# A minibinder on the strands of a pyridoxamine 5'-phosphate oxidase family protein

The target is a pyridoxamine 5'-phosphate oxidase family protein from Amycolatopsis. Its site consists mostly of β-strands, where nonpolar side chains mingle with small polar residues and a few charges.

Target sequence: MKPHRPRELTREEALRCLASVRVGRLVYTHQALPAIRPVHHVVDDGEVLIRGHAGSALLPALDTVVAYEADSVSGDDRIGWSVTVTGVARRLDGTDLGERLRQWANGDAGYVIWIHPELVTGFGAAEENGTA

The starting design, a helical minibinder of 71 residues: MDRDEALRRLRRKIRRYRRLIRRYRRRGGRLSDVERFRVVRIIEIHIQVLIGEYARKNGLDWREALRELSR

Structure prediction before any mutation:
Amino acid sequence: MKPHRPRELTREEALRCLASVRVGRLVYTHQALPAIRPVHHVVDDGEVLIRGHAGSALLPALDTVVAYEADSVSGDDRIGWSVTVTGVARRLDGTDLGERLRQWANGDAGYVIWIHPELVTGFGAAEENGTA
Amino acid sequence: MDRDEALRRLRRKIRRYRRLIRRYRRRGGRLSDVERFRVVRIIEIHIQVLIGEYARKNGLDWREALRELSR
């Protein structure tokens, strides 16, 4: 039984938290199983942009519903906040990228995955989450 | 597969994942508290992916689908 309830973040608060870090975990379905990849991101005008790289590792996520999660963690086994964005992952074409994003994504070797956040959930640390 | 069968399969998968979450929450094992949180969180997040895909395929409000299927 949890002794405290975490504070639910608003959409604006959650996206601000997500923008304050550069790495999170992309969660998608591959061959009927969950796949999880650590990736780099930015938040741009309320949209999540994920840096791809050459190869096929993230391609199964494209045109599917995915979730993207980041959190903050203290050394005392406490989660500061946790934010999850859920939406459809779309590949941004090289002609649709501005020069800044193309350089961020390593030019011709990379691509950008765009997620419009259909669902944004987040909570701040106000309670202990473990049962140790 | 019709919508009713898809929903029944989704509910079975969600129940299976919830049992796994409860197992990780009850058992300390060799995982730190942060490691356990993240394992549980990944499973919870994948449930949200499955619910989102169901909502997308059926033209439903994603937040409402999440609430209905999280009961």

All structures and binding effects here come from computation rather than measurement. Each variant is compared with the reference, the best design so far, and substitutions are always in the binder.

## The first helix and the contact face

Q: Do R25L and R26S strengthen the binder's hold on the target?

A: No, predicted binding gets weaker. Both positions lie on helix 1, without steady target contact before or after. Binder Trp62 loses its contact with target Thr86, but nothing local explains the decline.

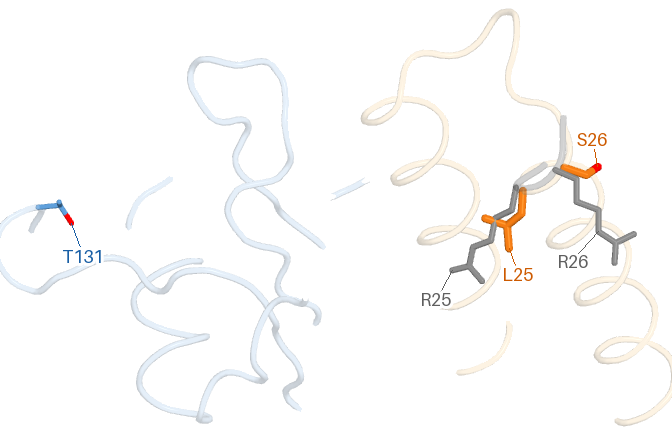
R25L and R26S are shown with target Thr131, with old side chains gray, new ones orange and target residues blue. The close-ups each come from a single predicted structure, whose polar contacts are dashed; the text counts only contacts that most of the models share.

Q: Do F37T and V49E, on helix 2, improve complementarity?

A: No, predicted binding worsens sharply, and the binder cannot be placed reliably. In the reference, Phe37 covers target Ile79, Ser82 and Phe123, while Val49 nestles against target Val65, Val66 and Ala67. Burying a carboxylate in that nonpolar hollow is probably costly, though either substitution could contribute.

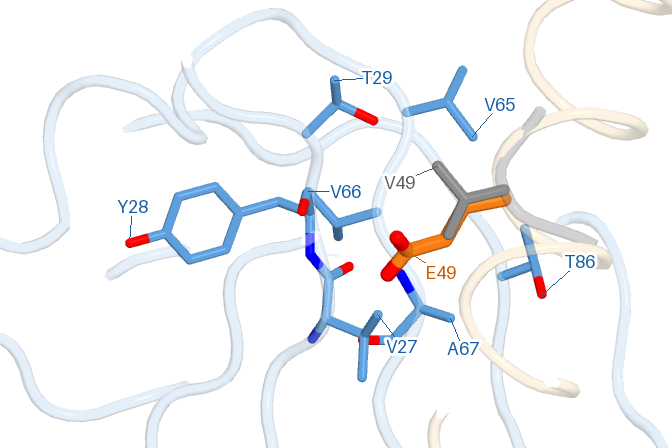
V49E is laid onto the reference pose beside target Val65, Val66 and Ala67.

Q: How do V34K and R56L affect binding?

A: Favourably: predicted binding improves, and this becomes the reference. Early in helix 2, Lys34 keeps target Val73 but leaves Asp77. At the far end, Leu56 keeps target Val65, giving up Val88 and a hydrogen bond to the Asp63 backbone. Removing a positive charge near target Arg90 may help, as may new hydrogen bonds from binder Arg41 and Gln48 to target Ser82 and Thr121, respectively.

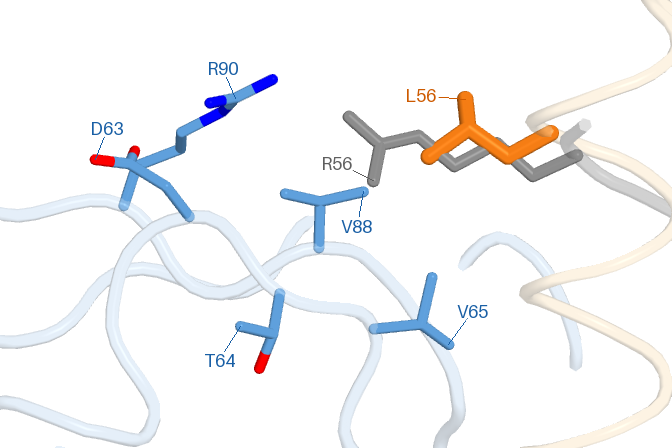
R56L is shown with target Asp63, Val65, Val88 and Arg90.

Q: Is K34L with W62Y an upgrade over the reference?

A: No, it's a large predicted downgrade. Leu34 adds target Ile79, but on helix 3, Tyr62 retains only target Leu119, whereas tryptophan also spans Val65, Thr86, Gly87, Val88 and Glu118. The smaller ring likely cannot cover this patch. Binder Gln48 also loses its bond to target Thr121.

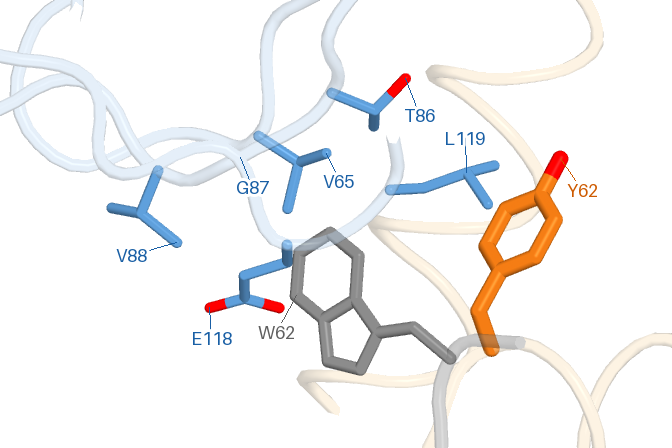
W62Y is shown with target Val65, Thr86, Glu118 and Leu119.

## The middle of helix 2

Q: Do I42F and H46Y tighten the binder's grip?

A: Yes, modelled binding strengthens, and both carry forward. Where Ile42 meets only target Ile36, Phe42 also reaches Val27, Pro34 and Ala35. Tyr46 keeps histidine's hydrogen bond to target Thr29 and contact with Pro34, while adding packing against Val27 and Thr29. Together, the larger rings seem to cover this mostly nonpolar surface better.

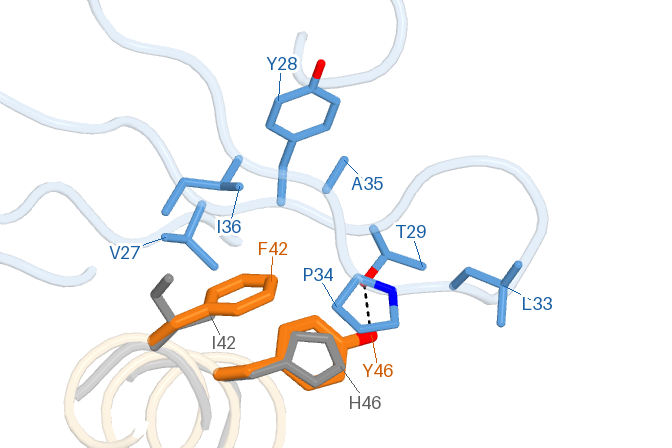
I42F and H46Y are shown with target Val27, Thr29, Pro34 and Ile36.

Q: Do Q48K and E53N improve the fit?

A: No, computed binding worsens. Gln48 hydrogen-bonds to target Thr86 and Thr121, whereas Lys48 finds no steady partner. An amide can both donate and accept, which may suit these hydroxyls. Asn53 gains a bond to the backbone of target Val65, apparently too little compensation.

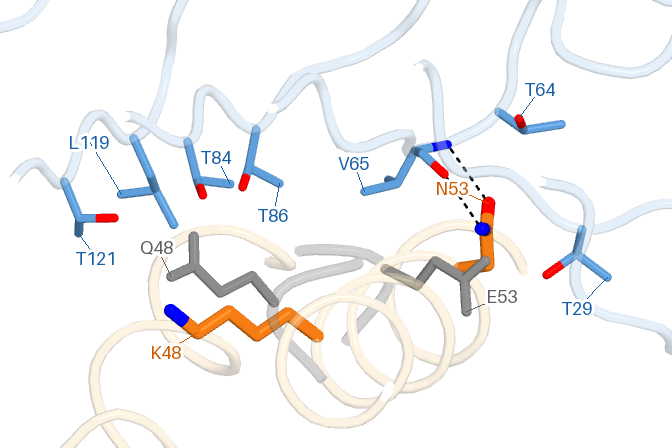
Q48K and E53N are shown with target Val65, Thr86 and Thr121.

Q: What is the effect of F42H with R63K?

A: Unfavourable: predicted binding suffers. Lys63 touches target Leu119 just as arginine does, but His42 keeps only target Ile36. The smaller, more polar ring is the likelier cause.

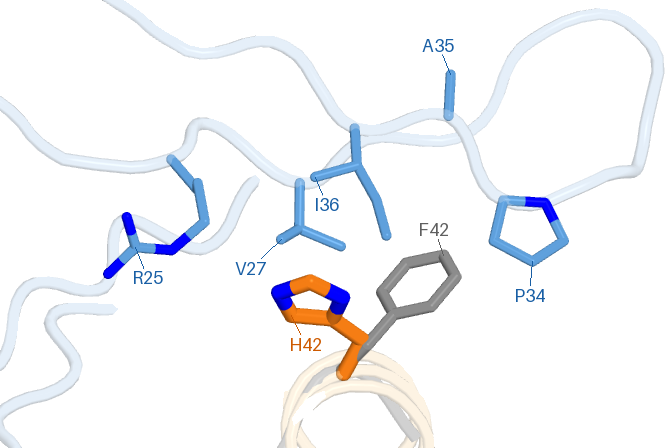
F42H is shown with target Val27, Pro34, Ala35 and Ile36.

Q: Is Y46F with Q48R a step up from the reference?

A: No, it's a big step down in predicted binding. Lacking the hydroxyl, Phe46 cannot hydrogen-bond to target Thr29 and touches only Pro34. Arg48 still bonds to target Thr121 but no longer to Thr86. Both polar losses plausibly matter.

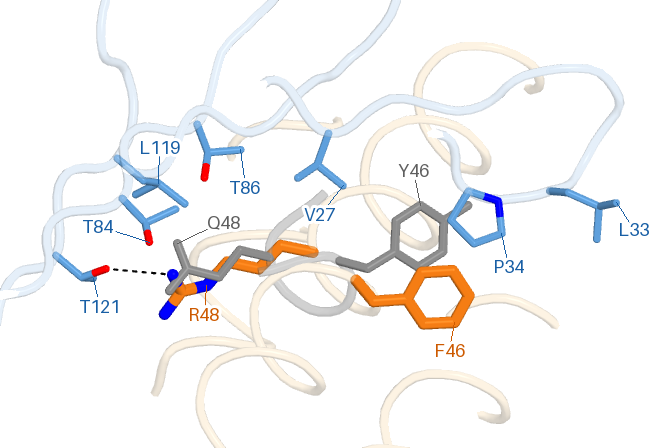
Y46F and Q48R are shown with target Val27, Pro34, Thr86 and Thr121.

Q: Do F42Y and Y46F make the binder hold more firmly?

A: No, binding is expected to weaken. The hydroxyl effectively moves between rings. Tyr42 bonds to target Arg25 but leaves Val27, Pro34 and Ala35, while Phe46 again loses target Thr29 and Val27. The new bond seems a poor trade.

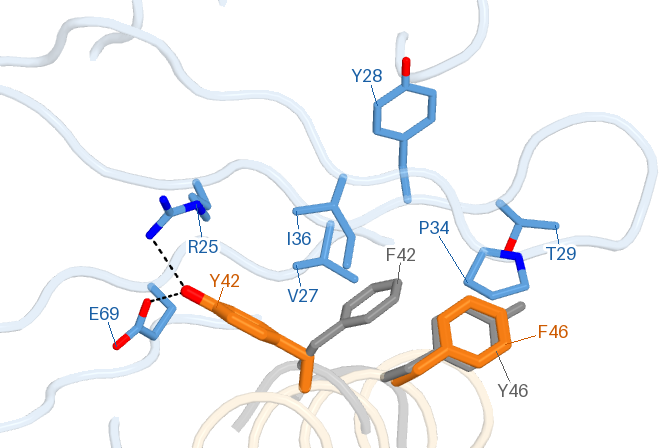
F42Y and Y46F are shown with target Arg25, Thr29, Pro34 and Ile36.

## Across helices 2 and 3

Q: Do V49L and R63I improve complementarity?

A: No, predicted binding worsens greatly, with no dependable bound structure to inspect. In the reference, Arg63 rests on target Leu119, and Val49 on target Val65, Val66 and Ala67. Leucine may be too long for that space.

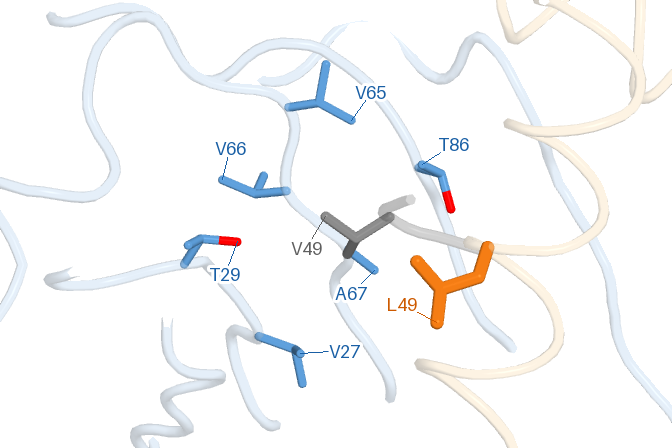
V49L is laid onto the reference pose beside target Val27, Val65 and Ala67.

Q: How should we characterise F42L with W62Y?

A: Strongly unfavourable: modelled binding suffers, and the binder's placement becomes uncertain. Shrinking the side chains over both the target's Val27 and Thr86 patches probably removes too much packing.

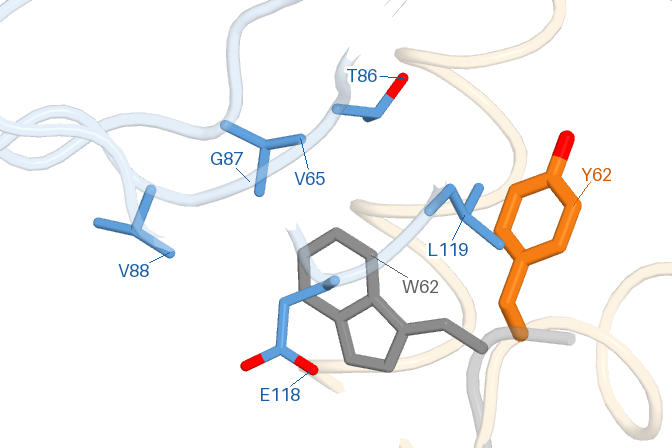
W62Y is laid onto the reference pose beside target Val65, Thr86 and Leu119.

Q: Is F37K with R63Q an upgrade?

A: No, it's a predicted sideways move, and the reference stays. Gln63 keeps target Leu119, while Lys37 gives up target Ile79 and Phe123. The salt bridge with target Asp71 passes from binder Arg38 to Arg41. The ring at 37 appears dispensable here.

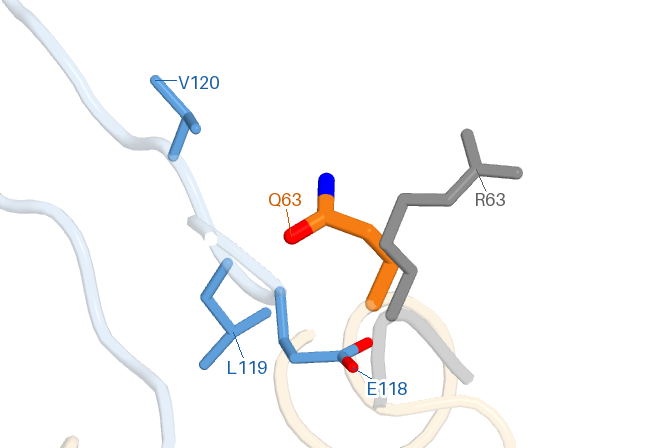
R63Q is shown with target Glu118, Leu119 and Val120.

## Along the length of helix 2

Q: Do F42L and E53L strengthen the hold?

A: No, predicted binding gets much weaker. Leu42 retains only target Ile36, and Leu53 lies against target Val65 as glutamate does. Lost aromatic packing or lost polarity at 53 could matter, but the contacts do not explain so large a drop.

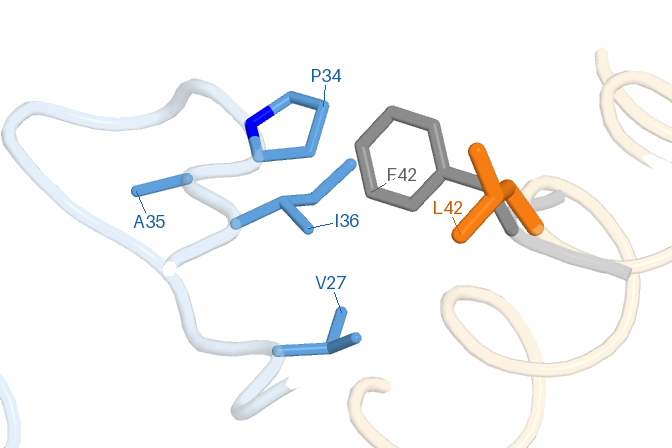
F42L is shown with target Val27, Pro34, Ala35 and Ile36.

Q: Do K34I and I45A improve the match between the surfaces?

A: Yes, computed binding improves, giving a new reference. Ile34 extends from target Val73 to the loop residues Asp77 and Ile79. Ala45 keeps target Val27 but withdraws from Glu69 and Thr84, and binder Arg41 now reaches Glu69. Better loop packing and less nonpolar bulk beside a carboxylate may both help.

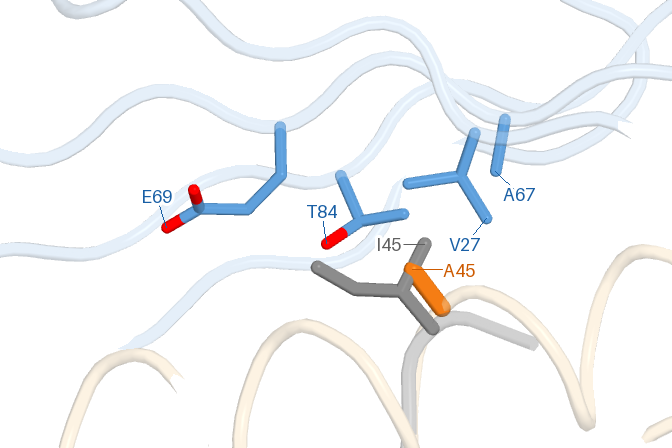
I45A is shown with target Val27, Ala67, Glu69 and Thr84.

Q: What do F42I and E53K do to binding?

A: The effect is neutral: predicted binding is essentially unaltered, so neither carries forward. Ile42 keeps target Ile36 and exchanges the ring's other contacts for Arg25. Lys53 adds a hydrogen bond to target Thr29, perhaps offsetting lost packing.

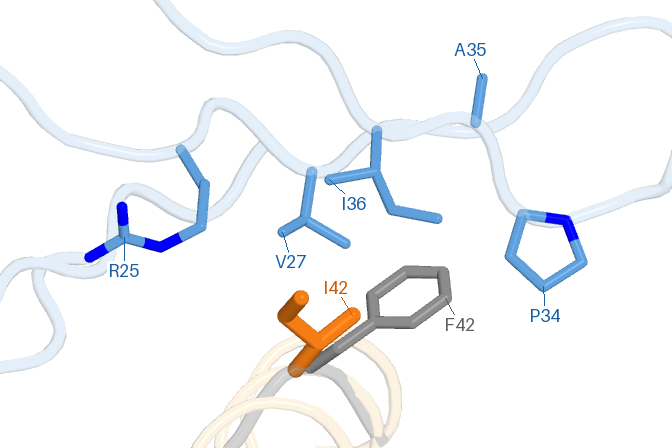
F42I is shown with target Arg25, Val27, Pro34 and Ile36.

Q: Is A45Q with E53D an upgrade over the reference?

A: No, it's a predicted downgrade. Gln45 touches target Glu69 and hydrogen-bonds to Thr84, but binder Arg41 loses Glu69, suggesting crowding. The shorter Asp53 still touches target Val65, though it may share the blame.

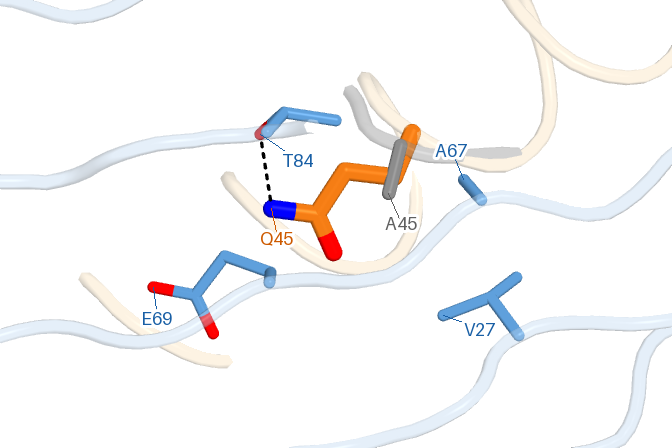
A45Q is shown with target Val27, Ala67, Glu69 and Thr84.

Q: Do F42M and W62Y strengthen the binder's grip?

A: No, modelled binding weakens. Met42 keeps target Ile36 but trades the rest of its patch for Arg25 and Glu69. On helix 3, Tyr62 again holds only target Leu119, and binder Gln48 again loses target Thr121. Tryptophan may therefore support neighbouring contacts as well as its own.

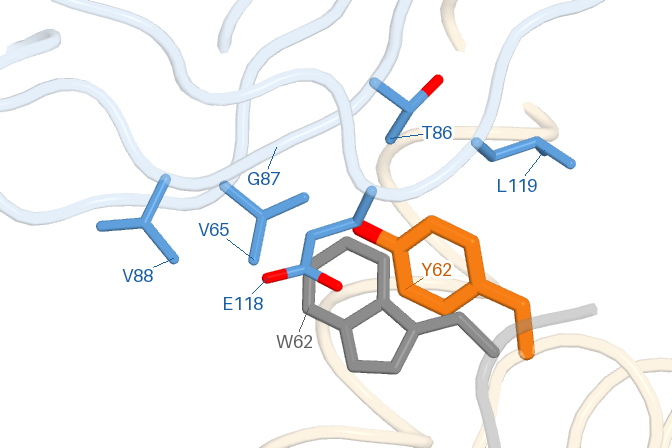
W62Y is shown with target Val65, Gly87, Val88 and Leu119.

## The whole interface

The best design is the K34I and I45A variant, predicted to bind far better than the start. Relative to that start, it carries V34I, I42F, I45A, H46Y and R56L.

Its sequence: MDRDEALRRLRRKIRRYRRLIRRYRRRGGRLSDIERFRVVRFIEAYIQVLIGEYALKNGLDWREALRELSR

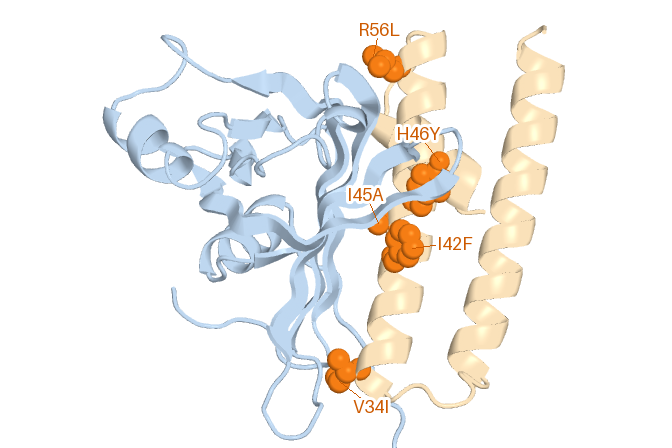
The final complex shows the target in pale blue and the binder in pale orange, with side chains that differ from the start as orange spheres.

What does this target want from a binder? Because the substitutions come in pairs, each position's role is an inference. The predictions favour broad aromatic coverage from Trp62 around target Gly87 and from Tyr46 at target Val27 and Thr29. Phe42 suits the patch around target Ile36, although isoleucine paired with Lys53 does about as well. Between the rings, they favour small nonpolar side chains at 45 and 49, with the Gln48 amide bonding to target Thr86 and Thr121.

Toward the edges, the predictions favour Ile34 against the target loop and uncharged Leu56 in place of an arginine near target Arg90, while binder positions 37 and 63 tolerate some change. They argue against shrinking Trp62, removing the Tyr46 hydroxyl, putting positive charge at 48, enlarging Ala45, or adding bulk or charge at 49.